Shaping a minibinder against the ribonuclease VapC

The starting design is a small helical protein that lays its second helix across the ribonuclease VapC from Actinomycetota, with its first and fourth helices touching at the edges. Structures and outcomes alike are computed rather than measured, with each effect inferred by comparing predicted interfaces.

Target sequence: MRVLVDTSVWSLALRRKHDVESQAVKLLTEYIESGEQVFVIGIILQEILSGVTSIKLFNQLIDHLAAFPIIDLYENDFIEAARLRNTCKKQGIQIGTIDALIAAVCIKHDLPLLSLDEAFKAIANFLPLQLISADS

Starting design: MSEEEKRILEKLRKRNEELKNSSLSNEVYVRAYFFYLRLVVMLRNGGIDEKTKELYKKFAKIETEKEHDELYEEWRKLEKNQ

Co-folded model of the target and the binder:
Amino acid sequence: MRVLVDTSVWSLALRRKHDVESQAVKLLTEYIESGEQVFVIGIILQEILSGVTSIKLFNQLIDHLAAFPIIDLYENDFIEAARLRNTCKKQGIQIGTIDALIAAVCIKHDLPLLSLDEAFKAIANFLPLQLISADS
Amino acid sequence: MSEEEKRILEKLRKRNEELKNSSLSNEVYVRAYFFYLRLVVMLRNGGIDEKTKELYKKFAKIETEKEHDELYEEWRKLEKNQ
């Protein structure tokens, strides 16, 4: 199985011991332990690292996150993300530019998305975005 | 995957759970968690050589932040020489 994991899940893994329930982080760990392919994209990597103030942790995360394949993006990926965002606007759905990019990449590559961001549920109602349930 | 590799995976999994519940600082846990994930990926993608096997065994035994720092530097040397 192939999955894209966005910043909301990675960030939860970075900041936390006092989480209520980290079912999404548990799923991430289980996918990796089971040998599933976990993907990121460059903007997700940027967001993860931007959340880290410790230089020791920052440098170690660079080394460890290199284990996960990065999907390369090209000009058309950004155009399709813009098209997706405009399509969402027509449906009355306001989404950010990064969320639109993530959704467009997942649709193009037929990649399930693991995310805690509720915006993706709205997109999945009318576009072929596959969401992994982290609720329970 | 060999029987020895399966045993190493189980030990790594158990160690990660122990660190999750330990009294170590959140930063130490986070560094150990991502290091654990990296080690699991390495084990699953290519098997292990003898140097890497010893690294996994050391990970299962470390208890302090200093030990984690030393293991990380040992791992970095192995990665750069590959």

At the center, binder F34 sits among target W10, A13, L14, L61, H64 and L65. Binder V30, L37, V40 and V41 extend this nonpolar contact along helix 2, while helix 4 forms salt bridges with target K56 and D63. Each candidate is built on the baseline, the best design so far, and compared with it. Mutations are always in the binder, and target residues are labeled as such.

The first candidate is Y33->N/V40->Q/D69->Q. Y33 hydrogen bonds to target T29, V40 rests on target I32, and D69 pairs with target K56. The calculation strongly disfavors the combination, and the baseline stays. No reliable binding pose emerges. Giving up a ring, a nonpolar contact and a charge together may remove too much support.

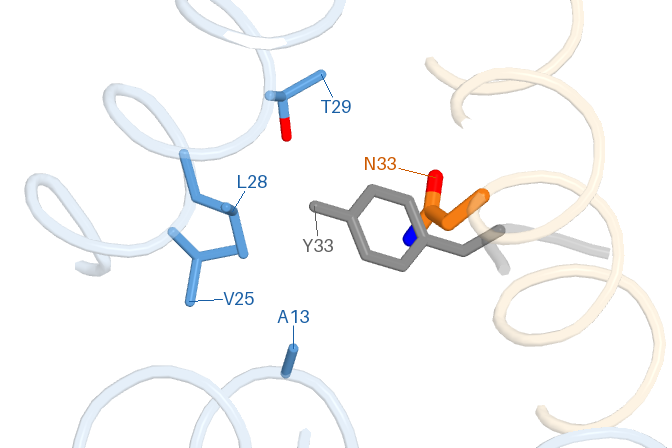
Y33->N, overlaid on the earlier design's pose, near target A13, V25, L28 and T29, with the old side chain gray, the new one orange and target residues blue. Throughout, dashed lines are the polar contacts of just the one model drawn; the text goes by what most predictions agree on, which may be fewer bonds.

D69->N/W75->Y alters the salt bridge to target K56 and the tryptophan lying against target D63 and H64. It is predicted to be highly deleterious and is dropped. N69 only grazes target K56, Y75 finds no lasting contact, and binder F34 loses target A13. Helix 4 probably holds less well without the charge and the larger ring.

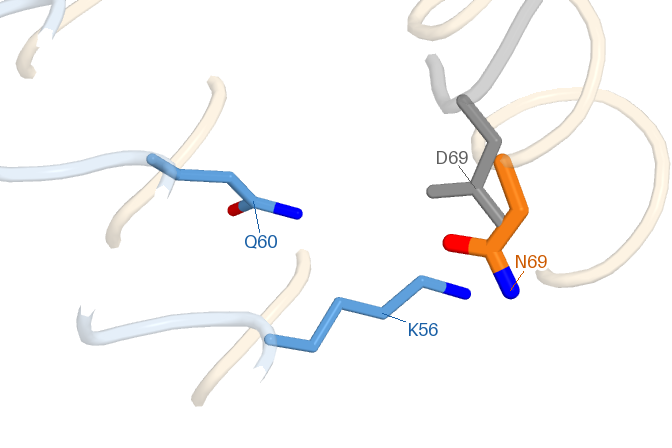
D69->N with target K56 and Q60.

In K11->E/E27->P, K11 has no persistent target contact, whereas E27 hydrogen bonds to target S54 and leans on target L57. This pair is strongly favored by the calculation and becomes the baseline. Neither new residue touches the target steadily. Binder D69 gains a hydrogen bond to target Q60, and binder R31 withdraws from the like charge of target K56. Less repulsion might help, but the contacts do not readily explain so large a gain, and neither mutation is tested alone.

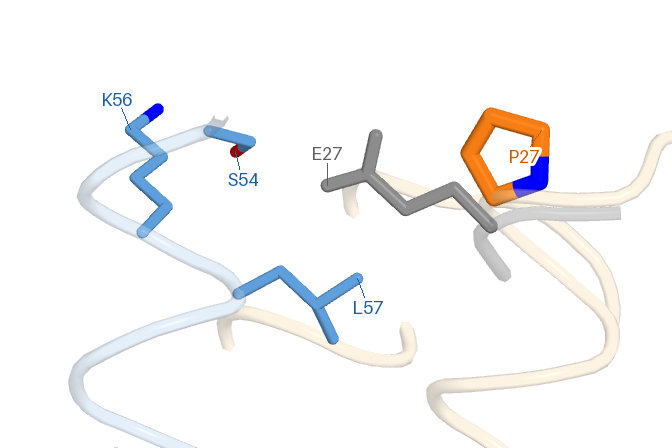
E27->P with target S54, K56 and L57.

Next comes L24->Q/F35->Y/L37->Y. In the baseline, L24 makes a backbone hydrogen bond to target R16, F35 meets target H64, and L37 covers target I32 and F68. The set is predicted to be very damaging and is not kept. Both tyrosines preserve the old contacts, and Y37 adds a hydrogen bond to target T29. However, Q24 scarcely reaches target R16, and binder L19 and K20 lose their backbone bonds to it. Loosening around that arginine may outweigh the added bond.

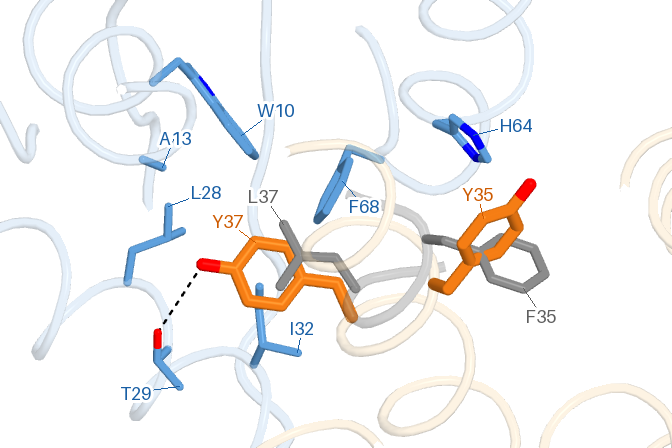
L37->Y and F35->Y with target W10, A13, L28, T29, I32, H64 and F68.

V30->F/R31->N replaces a valine against target L14 and L57 and an arginine that only brushes target S54, K56, L57 and Q60. The calculation strongly disfavors it, so the baseline holds. F30 contacts target V52, L57 and L61 but not L14, and N31 hydrogen bonds to target Q60 and H64. Binder L19 and K20 again release target R16, suggesting that the bulkier ring or the new bonds shift the binder.

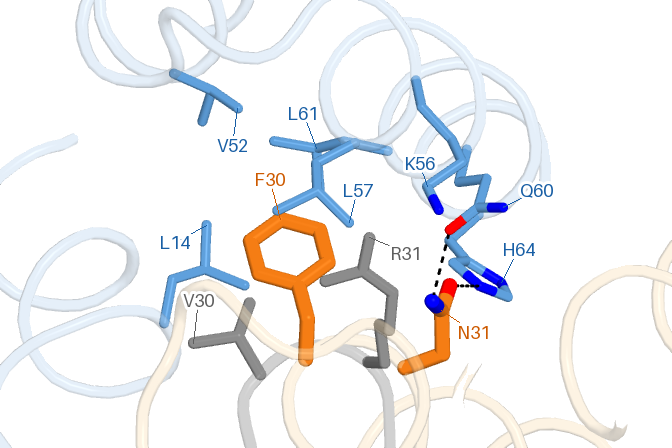
V30->F and R31->N with target L14, V52, K56, L57, Q60, L61 and H64.

R31->K/R38->L changes the same lightly engaged R31 along with R38, which bonds to the backbone of target D63 and lies over target H64 and A67. Predicted to be highly deleterious, it is set aside. K31 settles against target L57 and Q60, but L38 retains only target H64, and backbone bonds to target R16 disappear. Leucine is shorter than arginine and has no side-chain hydrogen bond donor, a plausible part of the cost.

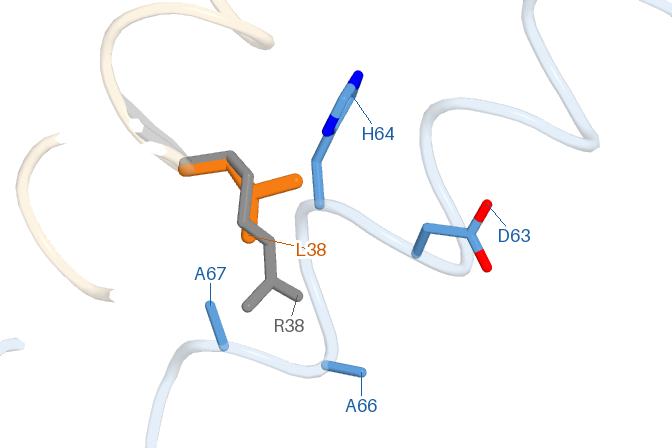
R38->L with target D63, H64, A66 and A67.

R31->H/R44->K pairs the peripheral R31 with R44, which bonds to the backbone of target E33 and S34 and touches target S34 and G35. The calculation weighs heavily against it, leaving the baseline unchanged. H31 hydrogen bonds to target Q60 and H64, while K44 keeps the bond to target E33 but not S34. As with N31, new bonds at position 31 accompany lost ones at target R16, so a local gain may come at a distant cost.

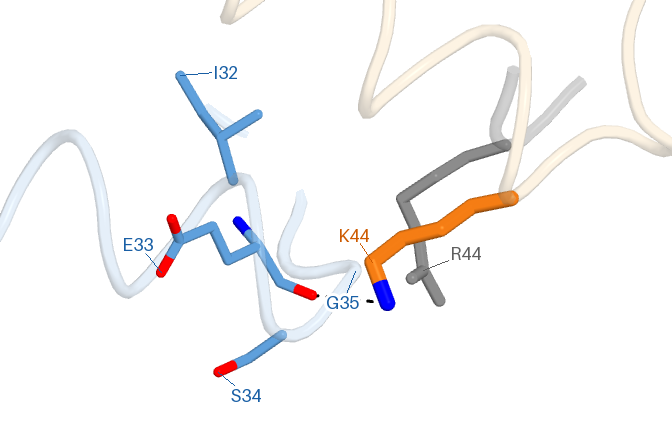
R44->K with target I32, E33, S34 and G35.

With L24->F/W75->L, the old residues supply a backbone bond to target R16 and packing on target D63 and H64, respectively. The pair is predicted to be damaging and is discarded. F24 touches target D19 instead, and L75 makes no sustained contact. Like tyrosine, leucine appears too small to cover the surface that tryptophan reaches.

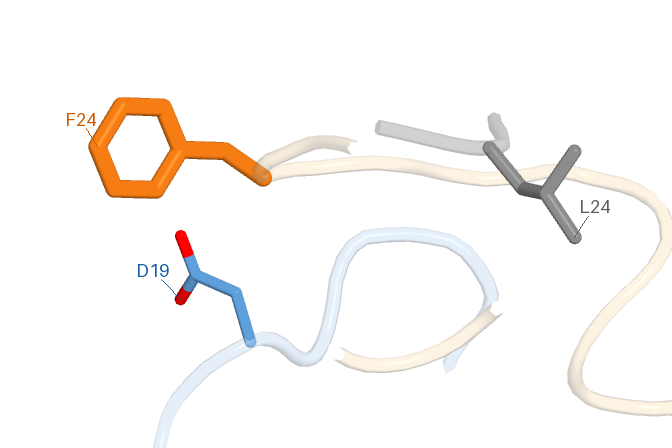
L24->F near target D19, with the old binder overlaid on the new pose.

N16->A/N26->H involves N16, which hardly meets target T29, and N26, which bonds to the backbone of target L14 and R16. It is disfavored by the calculation and goes no further. A16 has no steady partner, while H26 contacts the target loop from R15 to H18 extensively. Yet binder L19, K20 and S22 lose their backbone bonds to target R16. The histidine may displace an existing network instead of adding to it.

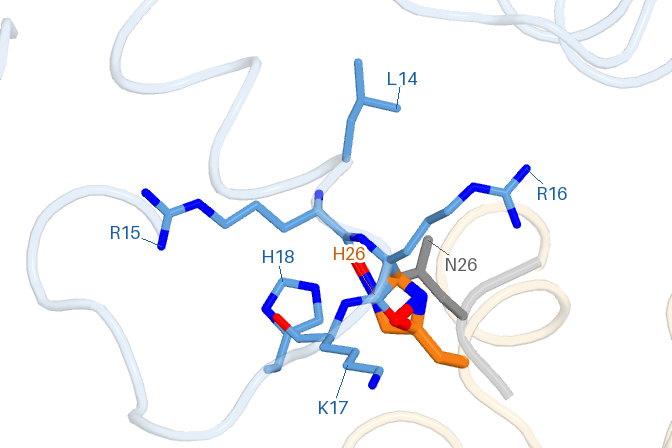
N26->H with target L14, R15, R16, K17 and H18.

F34->M/F35->L changes the central ring among target W10, A13, L14, L61, H64 and L65, and its neighbor on target H64. The result is predicted to be deleterious, and the baseline remains. M34 keeps these partners except target A13, L35 still touches target H64, and some bonds to target R16 are lost. Flexible aliphatic chains probably fill this surface less snugly than flat rings.

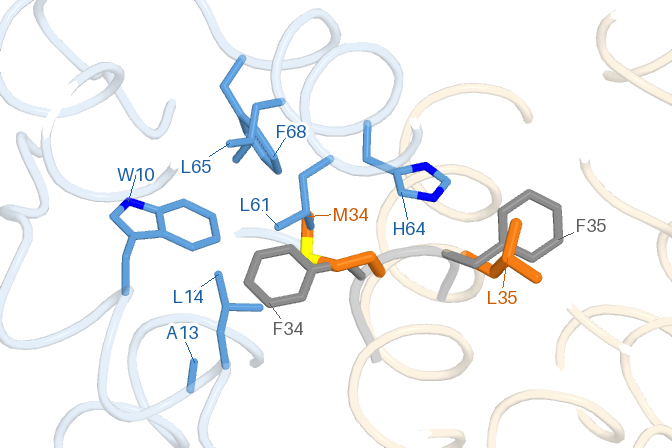
F34->M and F35->L with target W10, A13, L14, L61, H64, L65 and F68.

R31->H/R44->T returns to the arginine skimming target S54, K56, L57 and Q60 and the one bonded to the backbone of target E33 and S34. The calculation strongly disfavors this candidate, which is not adopted. It has no dependable pose, although the version with K44 has one, suggesting that threonine is too short to reach the target backbone.

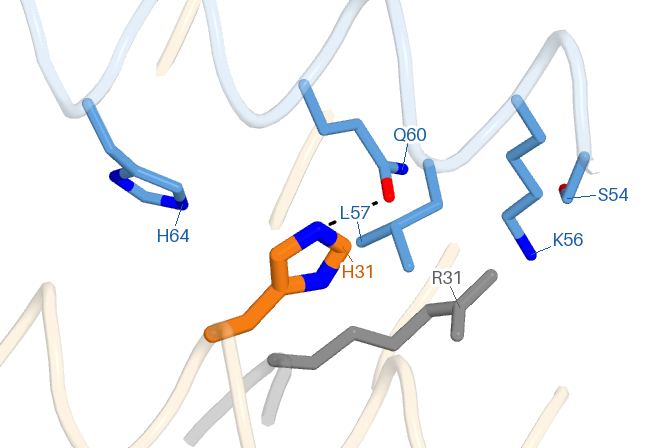
R31->H with target S54, K56, L57, Q60 and H64.

V40->R/W75->K exchanges residues that lie on target I32 and on target D63 and H64. A large deleterious effect is predicted, and the baseline stands. The binder cannot be placed with confidence. Long, charged chains are likely poor substitutes where a compact valine and a broad ring cover the target.

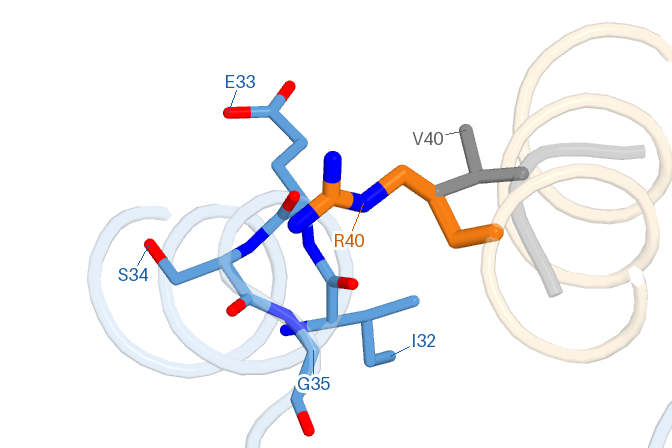
V40->R, overlaid on the earlier design's pose, with target I32, E33, S34 and G35.

In R13->Y/L19->A/R44->K, R13 rests on target E33, L19 makes a backbone bond to target R16, and R44 holds the backbone of target E33 and S34. The trio is predicted to be severely damaging and is abandoned. Its pose is too uncertain for contacts to be read, so the cause cannot be assigned to any one mutation.

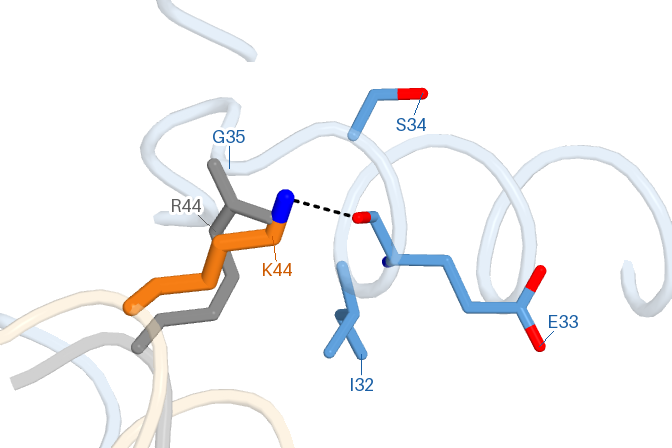
R44->K with target I32, E33, S34 and G35.

N16->D/Y33->W takes the asparagine at the fringe of target T29 and the tyrosine that bonds to target T29 and touches target A13. It is strongly disfavored by the calculation and is not retained. D16 just grazes target R16. W33 spreads over target W10, A13 and L28 but lacks the bond to target T29, and binder L19 and K20 let go of target R16. Extra nonpolar surface seems not to compensate for these lost bonds.

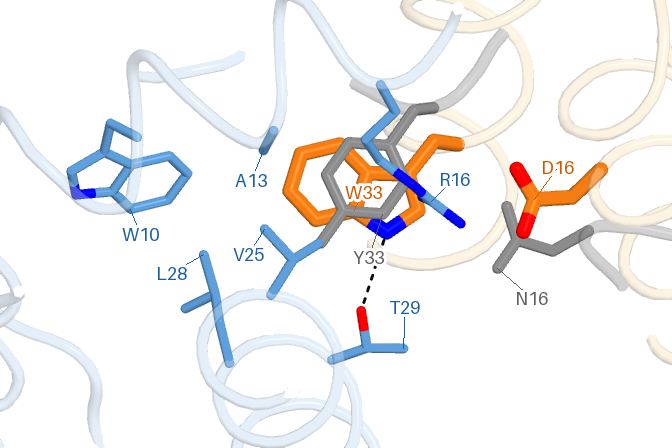
Y33->W and N16->D with target W10, A13, R16, V25, L28 and T29.

For S22->D/L37->I, the original serine makes a backbone bond to target R16 and the leucine covers target I32 and F68. The prediction is strongly deleterious, so the baseline is kept. I37 has the same partners, but D22 has no lasting one. Binder N26 also loses its bond to target L14, and binder R38 leaves target H64. A changed loop shape or isoleucine's branching could be responsible.

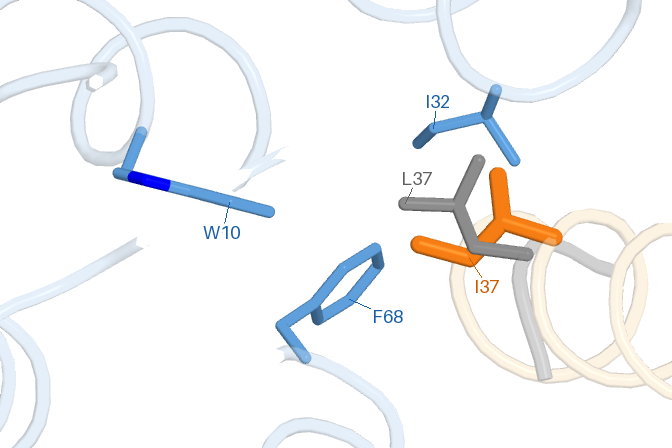
L37->I with target W10, I32 and F68.

F35->L/W75->Y alters the rings that meet target H64, with W75 also on target D63. The calculation disfavors it, and it is not carried forward. L35 stays on target H64, but Y75 again lacks a stable contact, and binder L19 and S22 lose target R16. This fits the idea that the surface around target H64 suits broad side chains.

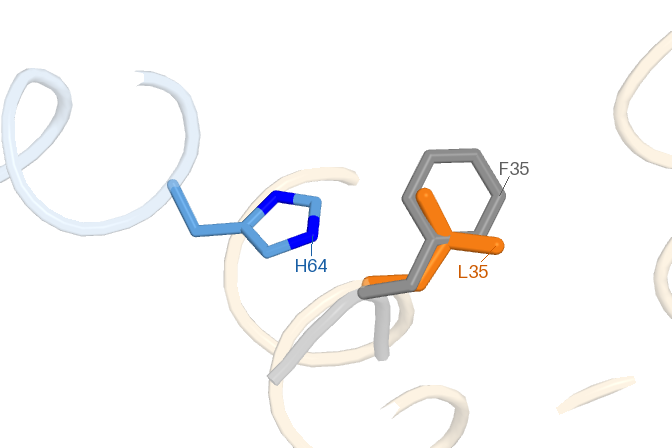
F35->L with target H64.

N26->D/P27->E/R44->H changes N26, bonded to the backbone of target L14 and R16, P27, which has no steady contact, and R44, bonded to the backbone of target E33 and S34. The combination is predicted to be beneficial and becomes the baseline. D26 forms a salt bridge with target R16 and a hydrogen bond to target H18, and binder S22 gains a further bond to target R16. The restored E27 recovers target S54 and L57, and H44 bonds to the backbone of target E33 and G35.

An acid beside the target's arginine is an appealing explanation, though the mutations share the credit. Binder R31 is back near target K56, so neither proline at 27 nor relief of that repulsion appears essential.

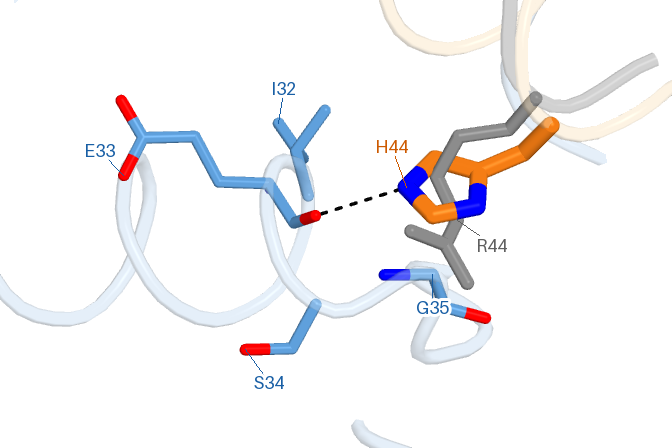
R44->H with target I32, E33, S34 and G35.

F35->Q/Y36->M replaces the ring on target H64 and a tyrosine that both touches and hydrogen bonds to target E33. It is predicted to be very damaging, and the baseline is unchanged. Q35 bonds to target Q60 and H64, but M36 barely reaches target E33. Binder L19 and K20 lose target R16 as neighboring binder residues take up target K17. The new polar contacts apparently cannot replace the rings and the original loop arrangement.

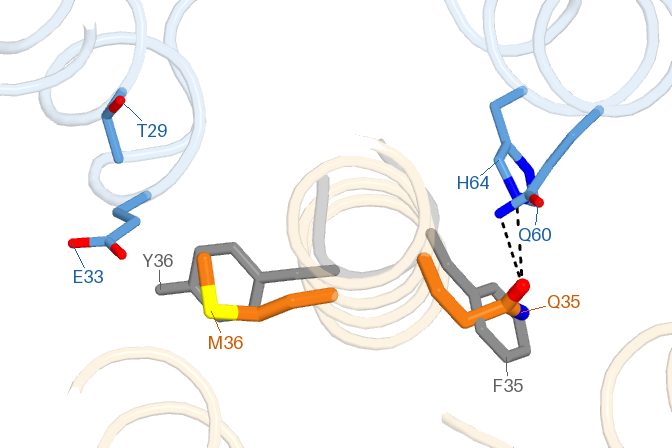
F35->Q and Y36->M with target T29, E33, Q60 and H64.

In L37->M/R38->K/Y72->F, L37 lies on target I32 and F68, R38 on target H64 and A67, and Y72 on target Q60 and H64. R38 also bonds to the backbone of target D63, and Y72 bonds to that same aspartate. The calculation disfavors the set, and it is left behind. The packing survives, but the bonds to target D63 vanish, as does the bond from binder D26 to target H18. Conservative substitutions thus seem to preserve shape while sacrificing useful polar groups.

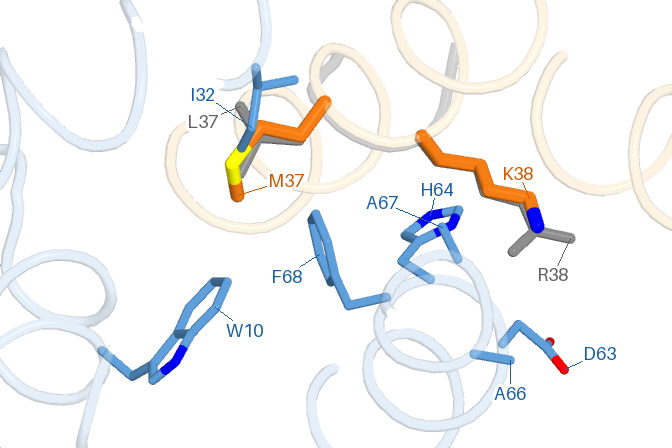
R38->K and L37->M with target W10, I32, D63, H64, A66, A67 and F68.

The best design overall is the baseline produced by N26->D/P27->E/R44->H. It differs from the start by K11->E/N26->D/R44->H, since position 27 has returned to glutamate. The calculation strongly favors it over the start, and its interface is predicted with confidence.

Final design: MSEEEKRILEELRKRNEELKNSSLSDEVYVRAYFFYLRLVVMLHNGGIDEKTKELYKKFAKIETEKEHDELYEEWRKLEKNQ

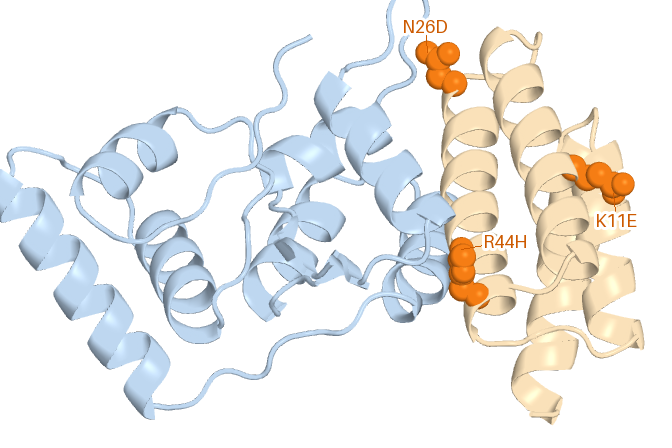
The whole final complex, with the target pale blue, the binder pale orange and the side chains that differ from the start as orange spheres.

Because the mutations come in groups, preferences at single positions remain inferences. The predictions favor a nonpolar center on binder helix 2: phenylalanine at 34 in the target pocket around W10, L14 and L61, valine at 30 and 40, and leucine at 37. Around target D63 and H64, they favor the broad rings of binder F35 and W75 and the hydrogen-bonding groups of binder R38 and Y72.

At the edges, they favor binder tyrosines at 33 and 36 for target T29 and E33, acids at 65 and 69 for target K56, and histidine or arginine at 44 to reach the backbone near target E33. Target R16 is best held by the backbone of binder L19, K20, S22 and L24, with aspartate at 26 alongside. The predictions argue against polar or charged residues at 40, smaller ones at 75, and replacing R31. They also argue against buying new contacts at the expense of the bonds to target R16, whose loss recurs among the disfavored candidates.